Q: What is the target, and where does the binder sit?

A: It is an archaeal cytidylate kinase. The site spans the edge of a beta sheet and the neighboring helices and loops. All structures and binding effects here are computed, not measured.

Q: These are the starting sequences.

Target: MIITISGTAGSGKSTVANVLAKKLGLKRYSLGDLQRALAKKKGISLHELGELEKKDSSLDKKLDKMQQQLGKTENDFIIDGRLSFHFIPHSLKIFVNADHTLRAKRIMKDVNKGMRKEEQALSITEMKTLMDQRQEQEIYRFTKYYKINPYDMKHYDFVFDSTKLNPDTMAQAVMEFIAELSESL

Binder, a 71-residue minibinder: MRRRRRRRASRFRFTVNIGGKTYTVDAEMTLSEFAAIFLLYILLFFVDDPDQKERIRDVLERLLERLKRRR

The two are predicted to dock like this:
């Protein structure tokens, strides 16, 4: 069982991935885990790897190959990554979205964490603009280098809106459904 | 003493692809109804036995059609 998760920034996709991994007994990977493994293999820090990636596109290709190899050599895992569905094509492909304003609020909370109150001047409208600009830049880059728009829903097997979901209550509801199904059999 | 709670419906929106068909649902349902669809879809994707796969597909498609009518 291999599941790939993508989604919009601030949608809660990492929480969904963590809950699914725990409840289904799946190993949990992230793109950051693969980047750390690559940095370790090269004998450099993650910061130094990030600086090299700006100058050398071959590092992105190595991360792509690491995802492909993970899908070929391992089983029973979940990974979240913007293009993981592309590199692990036999995976169940999930996309998580949420309300644009809710996503902005979630991101603002994370950005403002550890900041002094007098420094927290970013408005909800400004955050929404930054989110849209970053998404446009991602679409441009991924279309240019992979000919893929990761925000095209046709790539995914299951697309859902998490606005009304608490991921912990979703996991409980799955367990309750399994119990009810077992009783009816 | 356990109390039976009424399960609250909320608006859920999702899209699933089953055998090349796309189902888009935007309807009131309970969290348990949504979780059931999600679990059945995971099972459908990973079950190898053709007879079990067909049964799961039939159940899932009937649920999706019922929920699509709920407006």
């Amino acid at each position: 069982m291999i599941i790939t998760i993508s989604g919009t920034a601030g949608s809660g996709k990492s929480t969904v991935a963590n809950v699914l991994a725990k409840k289904l007994g799946l190993k949990r990977y992230s793109l950051g885990d693969l980047q750390r493994a690559l940095a370790k293999k090269k004998g450099i820090s993650l910061h130094e790897l990030g600086e090299l990636e700006k100058k050398d596109s071959s590092l992105d290709k190595k991360l792509d190959k690491m995802q492909q190899q993970l899908g070929k050599t391992e089983n029973d895992f979940i990974i979240d990554g913007r293009l993981s569905f592309h590199f692990i094509p036999h995976s169940l492909k999930i996309f998580v979205n949420a309300d644009h304003t809710l996503r902005a609020k979630r991101i603002m909370k994370d950005v403002n964490k550890g900041m002094r109150k007098e420094e927290q001047a970013l408005s909800i409208t400004e955050m929404k603009t930054l989110m849209d600009q970053r998404q446009e830049q991602e679409i441009y880059r991924f279309t240019k280098y992979y000919k893929i728009n990761p925000y095209d829903m046709k790539h995914y097997d299951f697309v859902f809106d998490s606005t009304k979901l608490n991921p912990d209550t979703m996991a409980q509801a799955v367990m309750e459904f399994i119990a009810e199904l077992s009783e009816s059999l | 003493m356990r109390r039976r709670r009424r399960r609250r419906a909320s608006r859920f929106r999702f899209t699933v692809n089953i055998g090349g068909k796309t189902y888009t649902v935007d309807a009131e349902m309970t969290l348990s109804e949504f979780a059931a669809i999600f679990l059945l879809y995971i099972l459908l994707f990973f079950v190898d036995d053709p007879d079990q796969k067909e049964r799961i597909r039939d159940v899932l498609e009937r649920l999706l059609e019922r929920l699509k009518r709920r407006r």

Substitutions are made in the template, the best binder so far. Is phenylalanine 34 to leucine, with phenylalanine 46 to glutamine, a downgrade?

A: Yes, a predicted downgrade, with no reliable pose. In the template's first helix, Phe34 rests against target Phe158, Phe160 and Leu165, and Phe46 against target Met1, Ile3 and Leu92. Losing either ring could loosen these hydrophobic contacts.

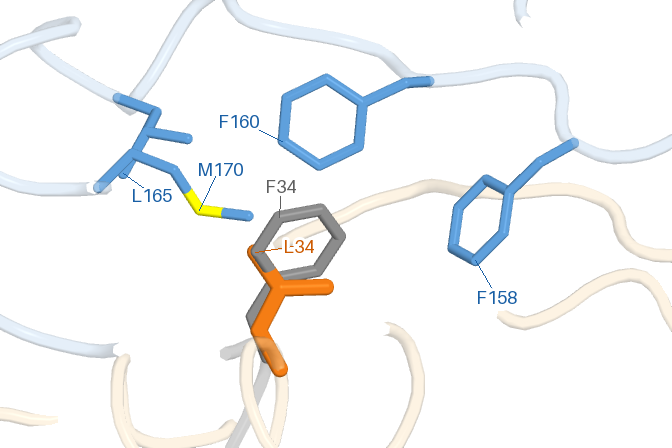
Phenylalanine 34 to leucine near target Phe158, Phe160 and Leu165, with old side chains gray, new ones orange and target residues blue. Dashes in these pictures mark polar contacts in a single prediction; a bond that most other predictions lack is treated as absent in the text.

Q: What happens with arginine 13 to proline and phenylalanine 45 to histidine?

A: Predicted binding improves, making this the template. In the binder's loop, Pro13 keeps the backbone hydrogen bond to target Asp161 and now also leans on that residue. His45 retains contact with target Leu92 but leaves Ser91. Either substitution could be responsible.

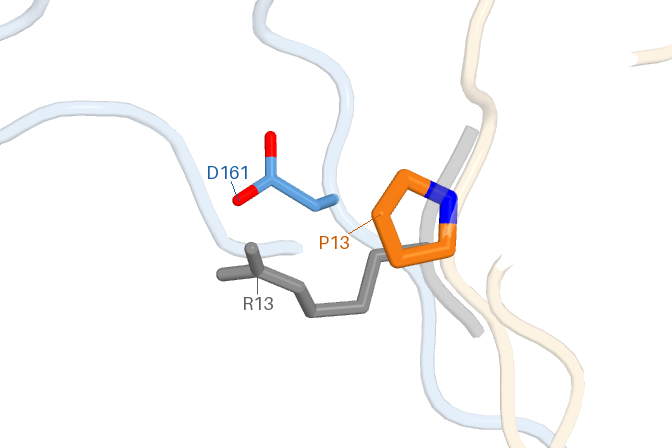
Arginine 13 to proline beside target Asp161.

Q: Is alanine 35 to phenylalanine bad news?

A: Neither good nor bad, as modelled, so the template stays. The ring reaches beyond target Ala173 to Leu165 and Met170, but binder Leu31 loses target Ala173 and binder Ser32 loses its hydrogen bond to target Glu176. Gains and losses may cancel.

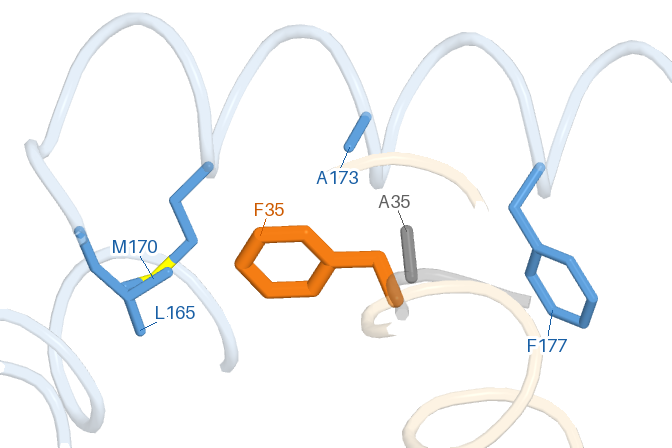
Alanine 35 to phenylalanine near target Leu165, Met170 and Ala173.

Q: Is phenylalanine 12 to tyrosine, with phenylalanine 34 to histidine, a step down?

A: Yes, a large predicted drop, without a dependable pose. Binder Phe12 lies against target Lys164 and Leu165. A polar histidine plausibly suits target Phe158 and Phe160 less well than Phe34 does, though its effect is not isolated.

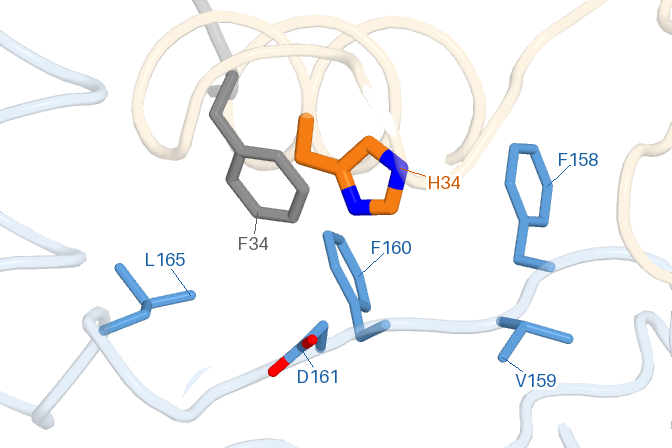
Phenylalanine 34 to histidine near target Phe158 and Phe160.

Q: What does threonine 15 to tryptophan do?

A: It strengthens computed binding and is kept. This binder strand position preserves its backbone hydrogen bond to target Val159, while the broad ring adds packing against target Asp157 and Val159, which may account for the gain.

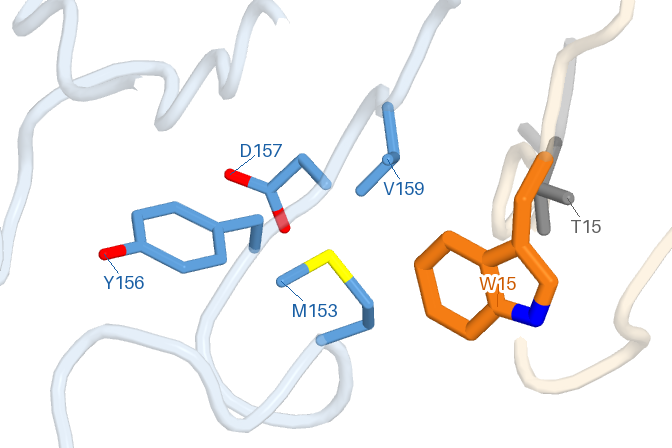
Threonine 15 to tryptophan near target Asp157 and Val159.

Q: Do phenylalanine 12 to tyrosine, tyrosine 41 to alanine and glutamine 52 to leucine together spell trouble?

A: No, the prediction is favorable, and all three carry forward. Tyr12 keeps target Lys164 and Leu165, which casts suspicion on His34 in the earlier pair. Ala41 gives up target Leu92 and Asp157, hydrogen bond included, retaining only Phe158, while Leu52 has no lasting contact. Binder His45 gains a hydrogen bond to the target His90 backbone, perhaps using the freed space.

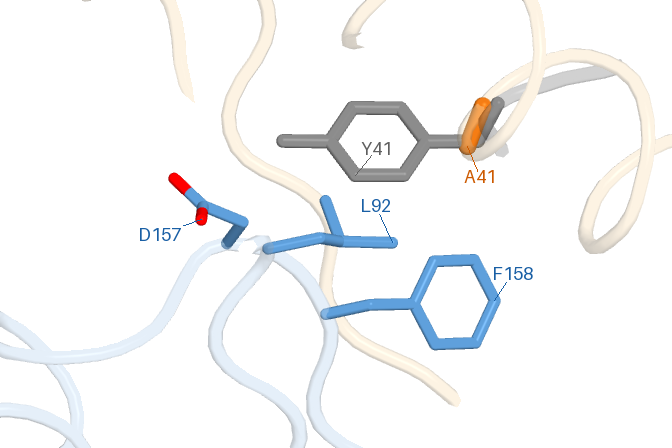
Tyrosine 41 to alanine near target Leu92, Asp157 and Phe158.

Q: Is combining tyrosine 12 to phenylalanine, tryptophan 15 to isoleucine and phenylalanine 46 to valine a downgrade?

A: Yes, by prediction. Ile15 adds target Met153, but Phe12 loses target Lys164, and Val46 holds only target Met1, dropping Ile2, Ile3 and Leu92. Valine is probably too short to cover that patch.

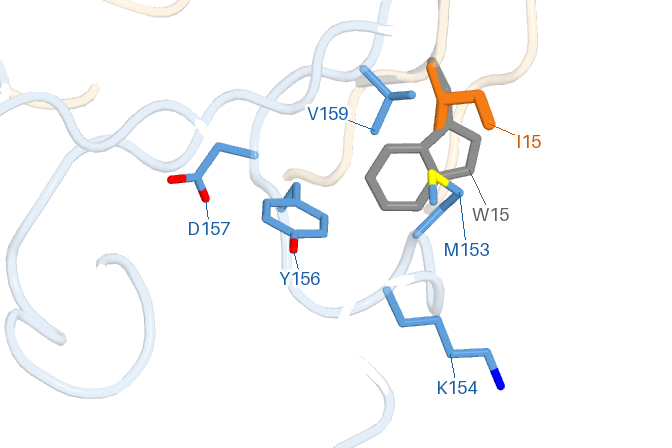
Tryptophan 15 to isoleucine near target Met153 and Val159.

Q: What follows from phenylalanine 14 to tyrosine, phenylalanine 38 to methionine and leucine 43 to valine?

A: Modelled binding gets much weaker, and the pose is uncertain. In the template, Phe14 meets target Phe158 and Phe160, Phe38 nestles among those two and Leu20, Ile94 and Met170, and Leu43 only grazes target Leu181. Burying a hydroxyl or losing the central ring could each be costly.

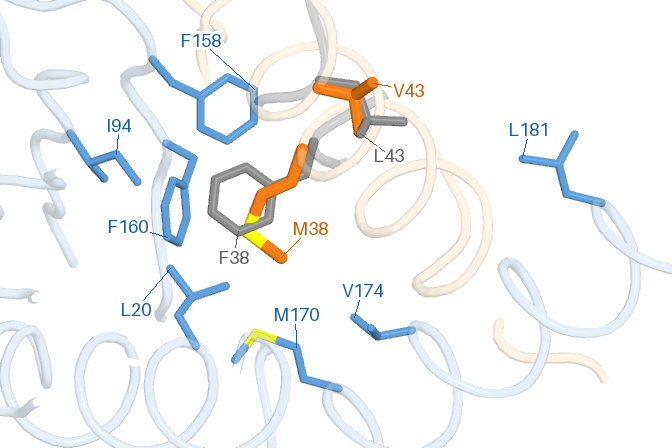
Phenylalanine 38 to methionine and leucine 43 to valine near target Ile94, Phe158, Phe160 and Leu181.

Q: Is tryptophan 15 to serine, with isoleucine 37 to alanine, bad news?

A: No, good news in the prediction, and both join the template. Ser15 stops packing against target Val159 but keeps the backbone hydrogen bond, and Ala37 nearly loses target Phe158. The contacts don't explain the gain, but a bulky residue 15 seems dispensable.

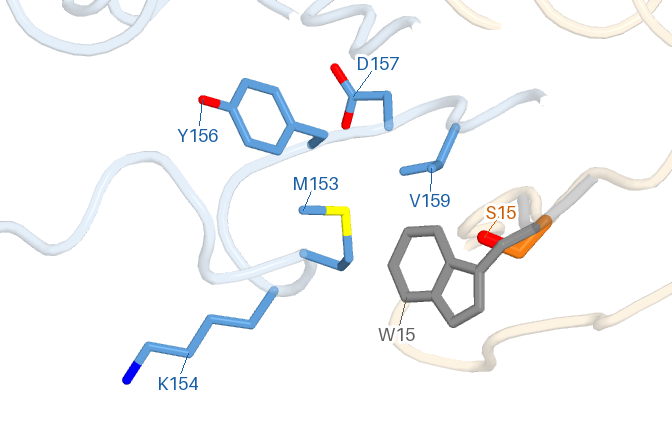
Tryptophan 15 to serine beside target Val159.

Q: Is leucine 31 to phenylalanine, with histidine 45 to tryptophan, a step backward?

A: Yes, a big one, as computed. Phe31 trades target Thr169 for Leu165 while keeping Ala173. Trp45 adds target Ser91 and Asp157 but loses the hydrogen bond to the His90 backbone, which may matter more than extra packing.

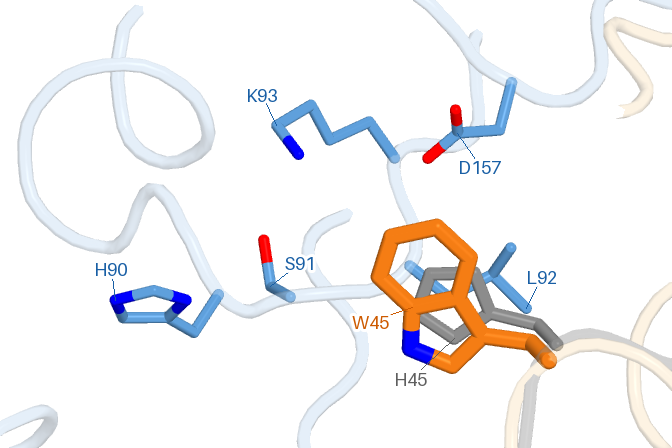
Histidine 45 to tryptophan near target His90, Ser91, Leu92 and Asp157.

Q: What happens with phenylalanine 34 to methionine, alanine 36 to isoleucine and phenylalanine 46 to isoleucine?

A: Predicted binding falls sharply, leaving no trustworthy pose. Ala36 borders target Phe177, and beta-branched isoleucine is less comfortable in a helix. The variant also removes binder rings from the target Phe158 and Leu92 patches, so the cause is ambiguous.

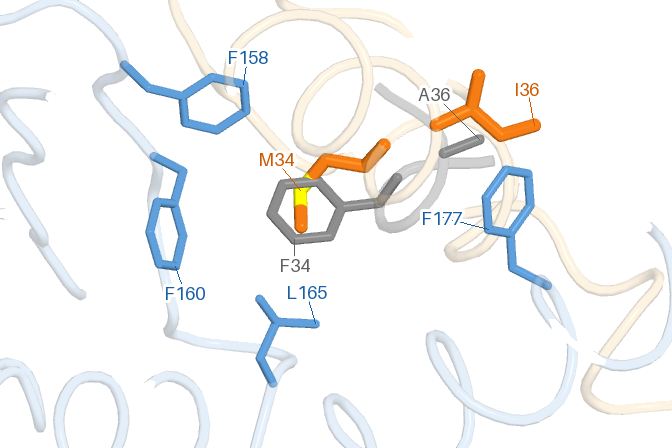
Phenylalanine 34 to methionine and alanine 36 to isoleucine near target Phe158, Phe160 and Phe177.

Q: Does proline 13 to glutamate, with phenylalanine 34 to leucine, hurt?

A: Yes, heavily, in the prediction. Glu13 keeps its backbone hydrogen bond but brings negative charge close to target Asp161. Leu34 retains target Leu165 and loses Phe158 and Phe160. Repulsion and lost aromatic packing may both contribute.

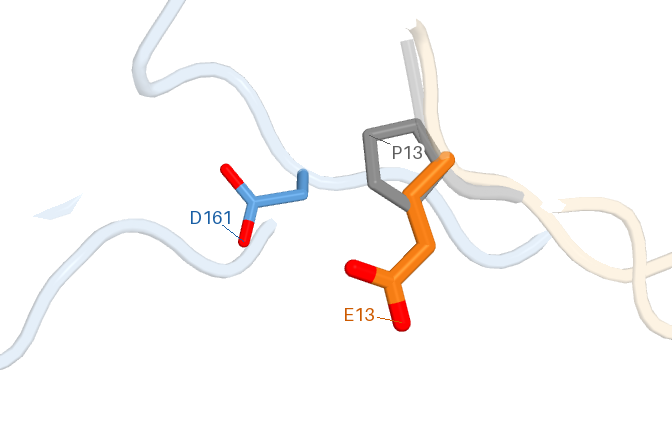
Proline 13 to glutamate beside target Asp161.

Q: Is alanine 36 to leucine a downgrade?

A: No, a predicted upgrade, and the new template. Leu36 still meets target Phe177, with more hydrophobic surface to offer. Binder Leu31 and Phe34 gain target Met170, and binder Ala35 gains target Val174. Other contacts lapse, suggesting that the helix settles differently.

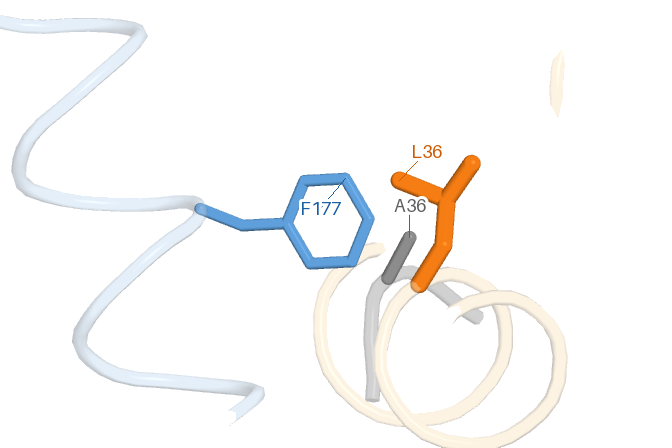
Alanine 36 to leucine beside target Phe177.

Q: What does methionine 1 to proline do?

A: Little; predicted binding is roughly unchanged, and the template stands. Neither residue at this end of the binder contacts the target consistently.

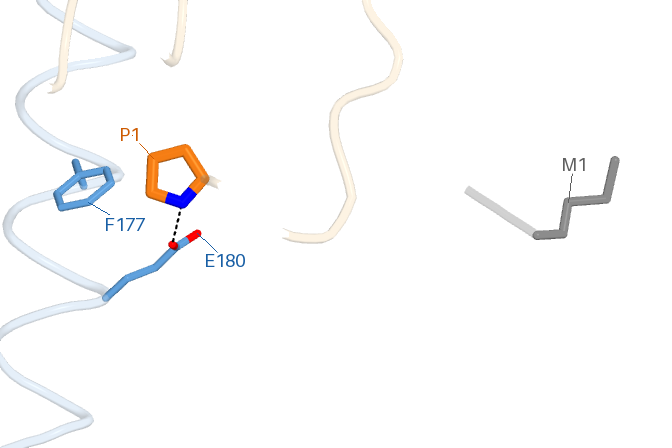
Methionine 1 to proline, the old binder overlaid on the new pose, with target Phe177 and Glu180.

Q: Is serine 32 to arginine, with histidine 45 to phenylalanine, bad news?

A: Yes, very bad for modelled binding. Arg32 exchanges packing on target Phe177 for a salt bridge to Glu180. Phe45 adds target Asp157, but its ring cannot replace histidine's hydrogen bonds, which now reach the backbone of target His90, Ser91 and Leu92. That is a likely cost.

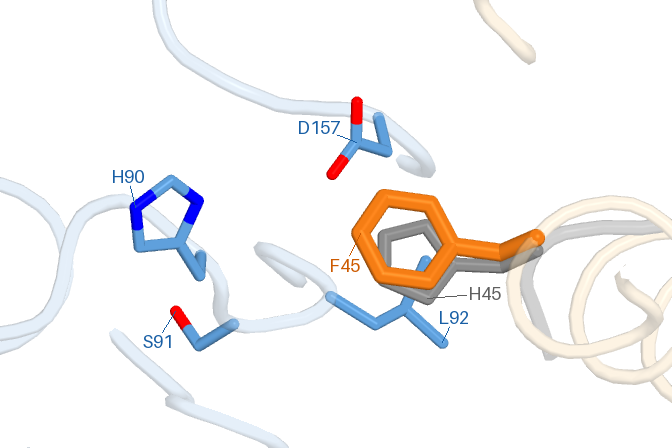
Histidine 45 to phenylalanine near target His90, Ser91 and Leu92.

Q: Is combining tyrosine 12 to glutamate, proline 13 to leucine and histidine 45 to lysine a step down?

A: Yes, a steep predicted one. Glu12 abandons target Lys164 and Leu165, and Leu13 keeps only the backbone bond to target Asp161. Lys45 forms a salt bridge with target Asp157, but approaches the like-charged Lys93 and loses histidine's hydrogen bonds. The losses probably add up.

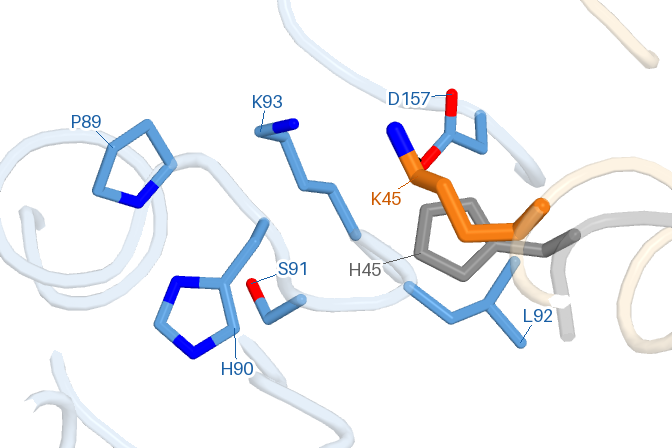
Histidine 45 to lysine near target Leu92, Lys93 and Asp157.

Q: What happens with leucine 39 to alanine?

A: Predicted binding improves, and the substitution is kept. Ala39 retains target Phe177 but releases Val174 and Ile178. Binder Phe38 then gains target Phe160, Met170 and Val174 while leaving Leu20, so a smaller neighbor may let its ring seat better.

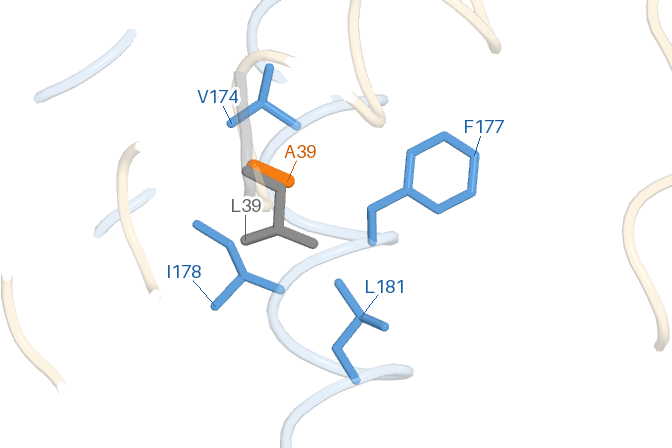
Leucine 39 to alanine near target Val174, Phe177 and Ile178.

Q: Which design is best overall?

A: That last variant, predicted to bind far better than the start, with a confidently modelled interface: MRRRRRRRASRYPFSVNIGGKTYTVDAEMTLSEFALAFALAILLHFVDDPDLKERIRDVLERLLERLKRRR

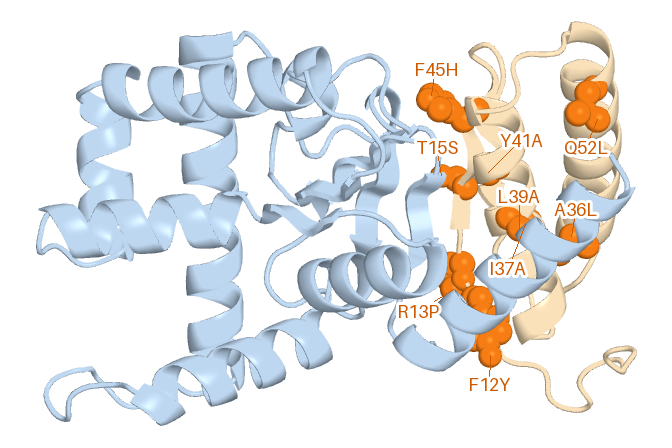
The final complex, with the target pale blue, the binder pale orange and side chains differing from the start as orange spheres.

Q: What does this target want from a binder?

A: The predictions favor a strand whose backbone, at binder positions 13, 15 and 17, pairs with target Asp161, Val159 and Asp157. Beside it, binder Phe14, Phe34 and Phe38 cover target Phe158 and Phe160, Phe46 covers the patch around target Leu92, and His45 bonds to the adjoining backbone. They also favor an aromatic at binder position 12, proline at 13, leucine at 36 and small residues at 39 and 41.

They disfavor acidic residues near target Asp161, replacing those phenylalanines, and exchanging His45 once its hydrogen bonds form. These cautions rest on combined substitutions, so each residue's share remains an inference.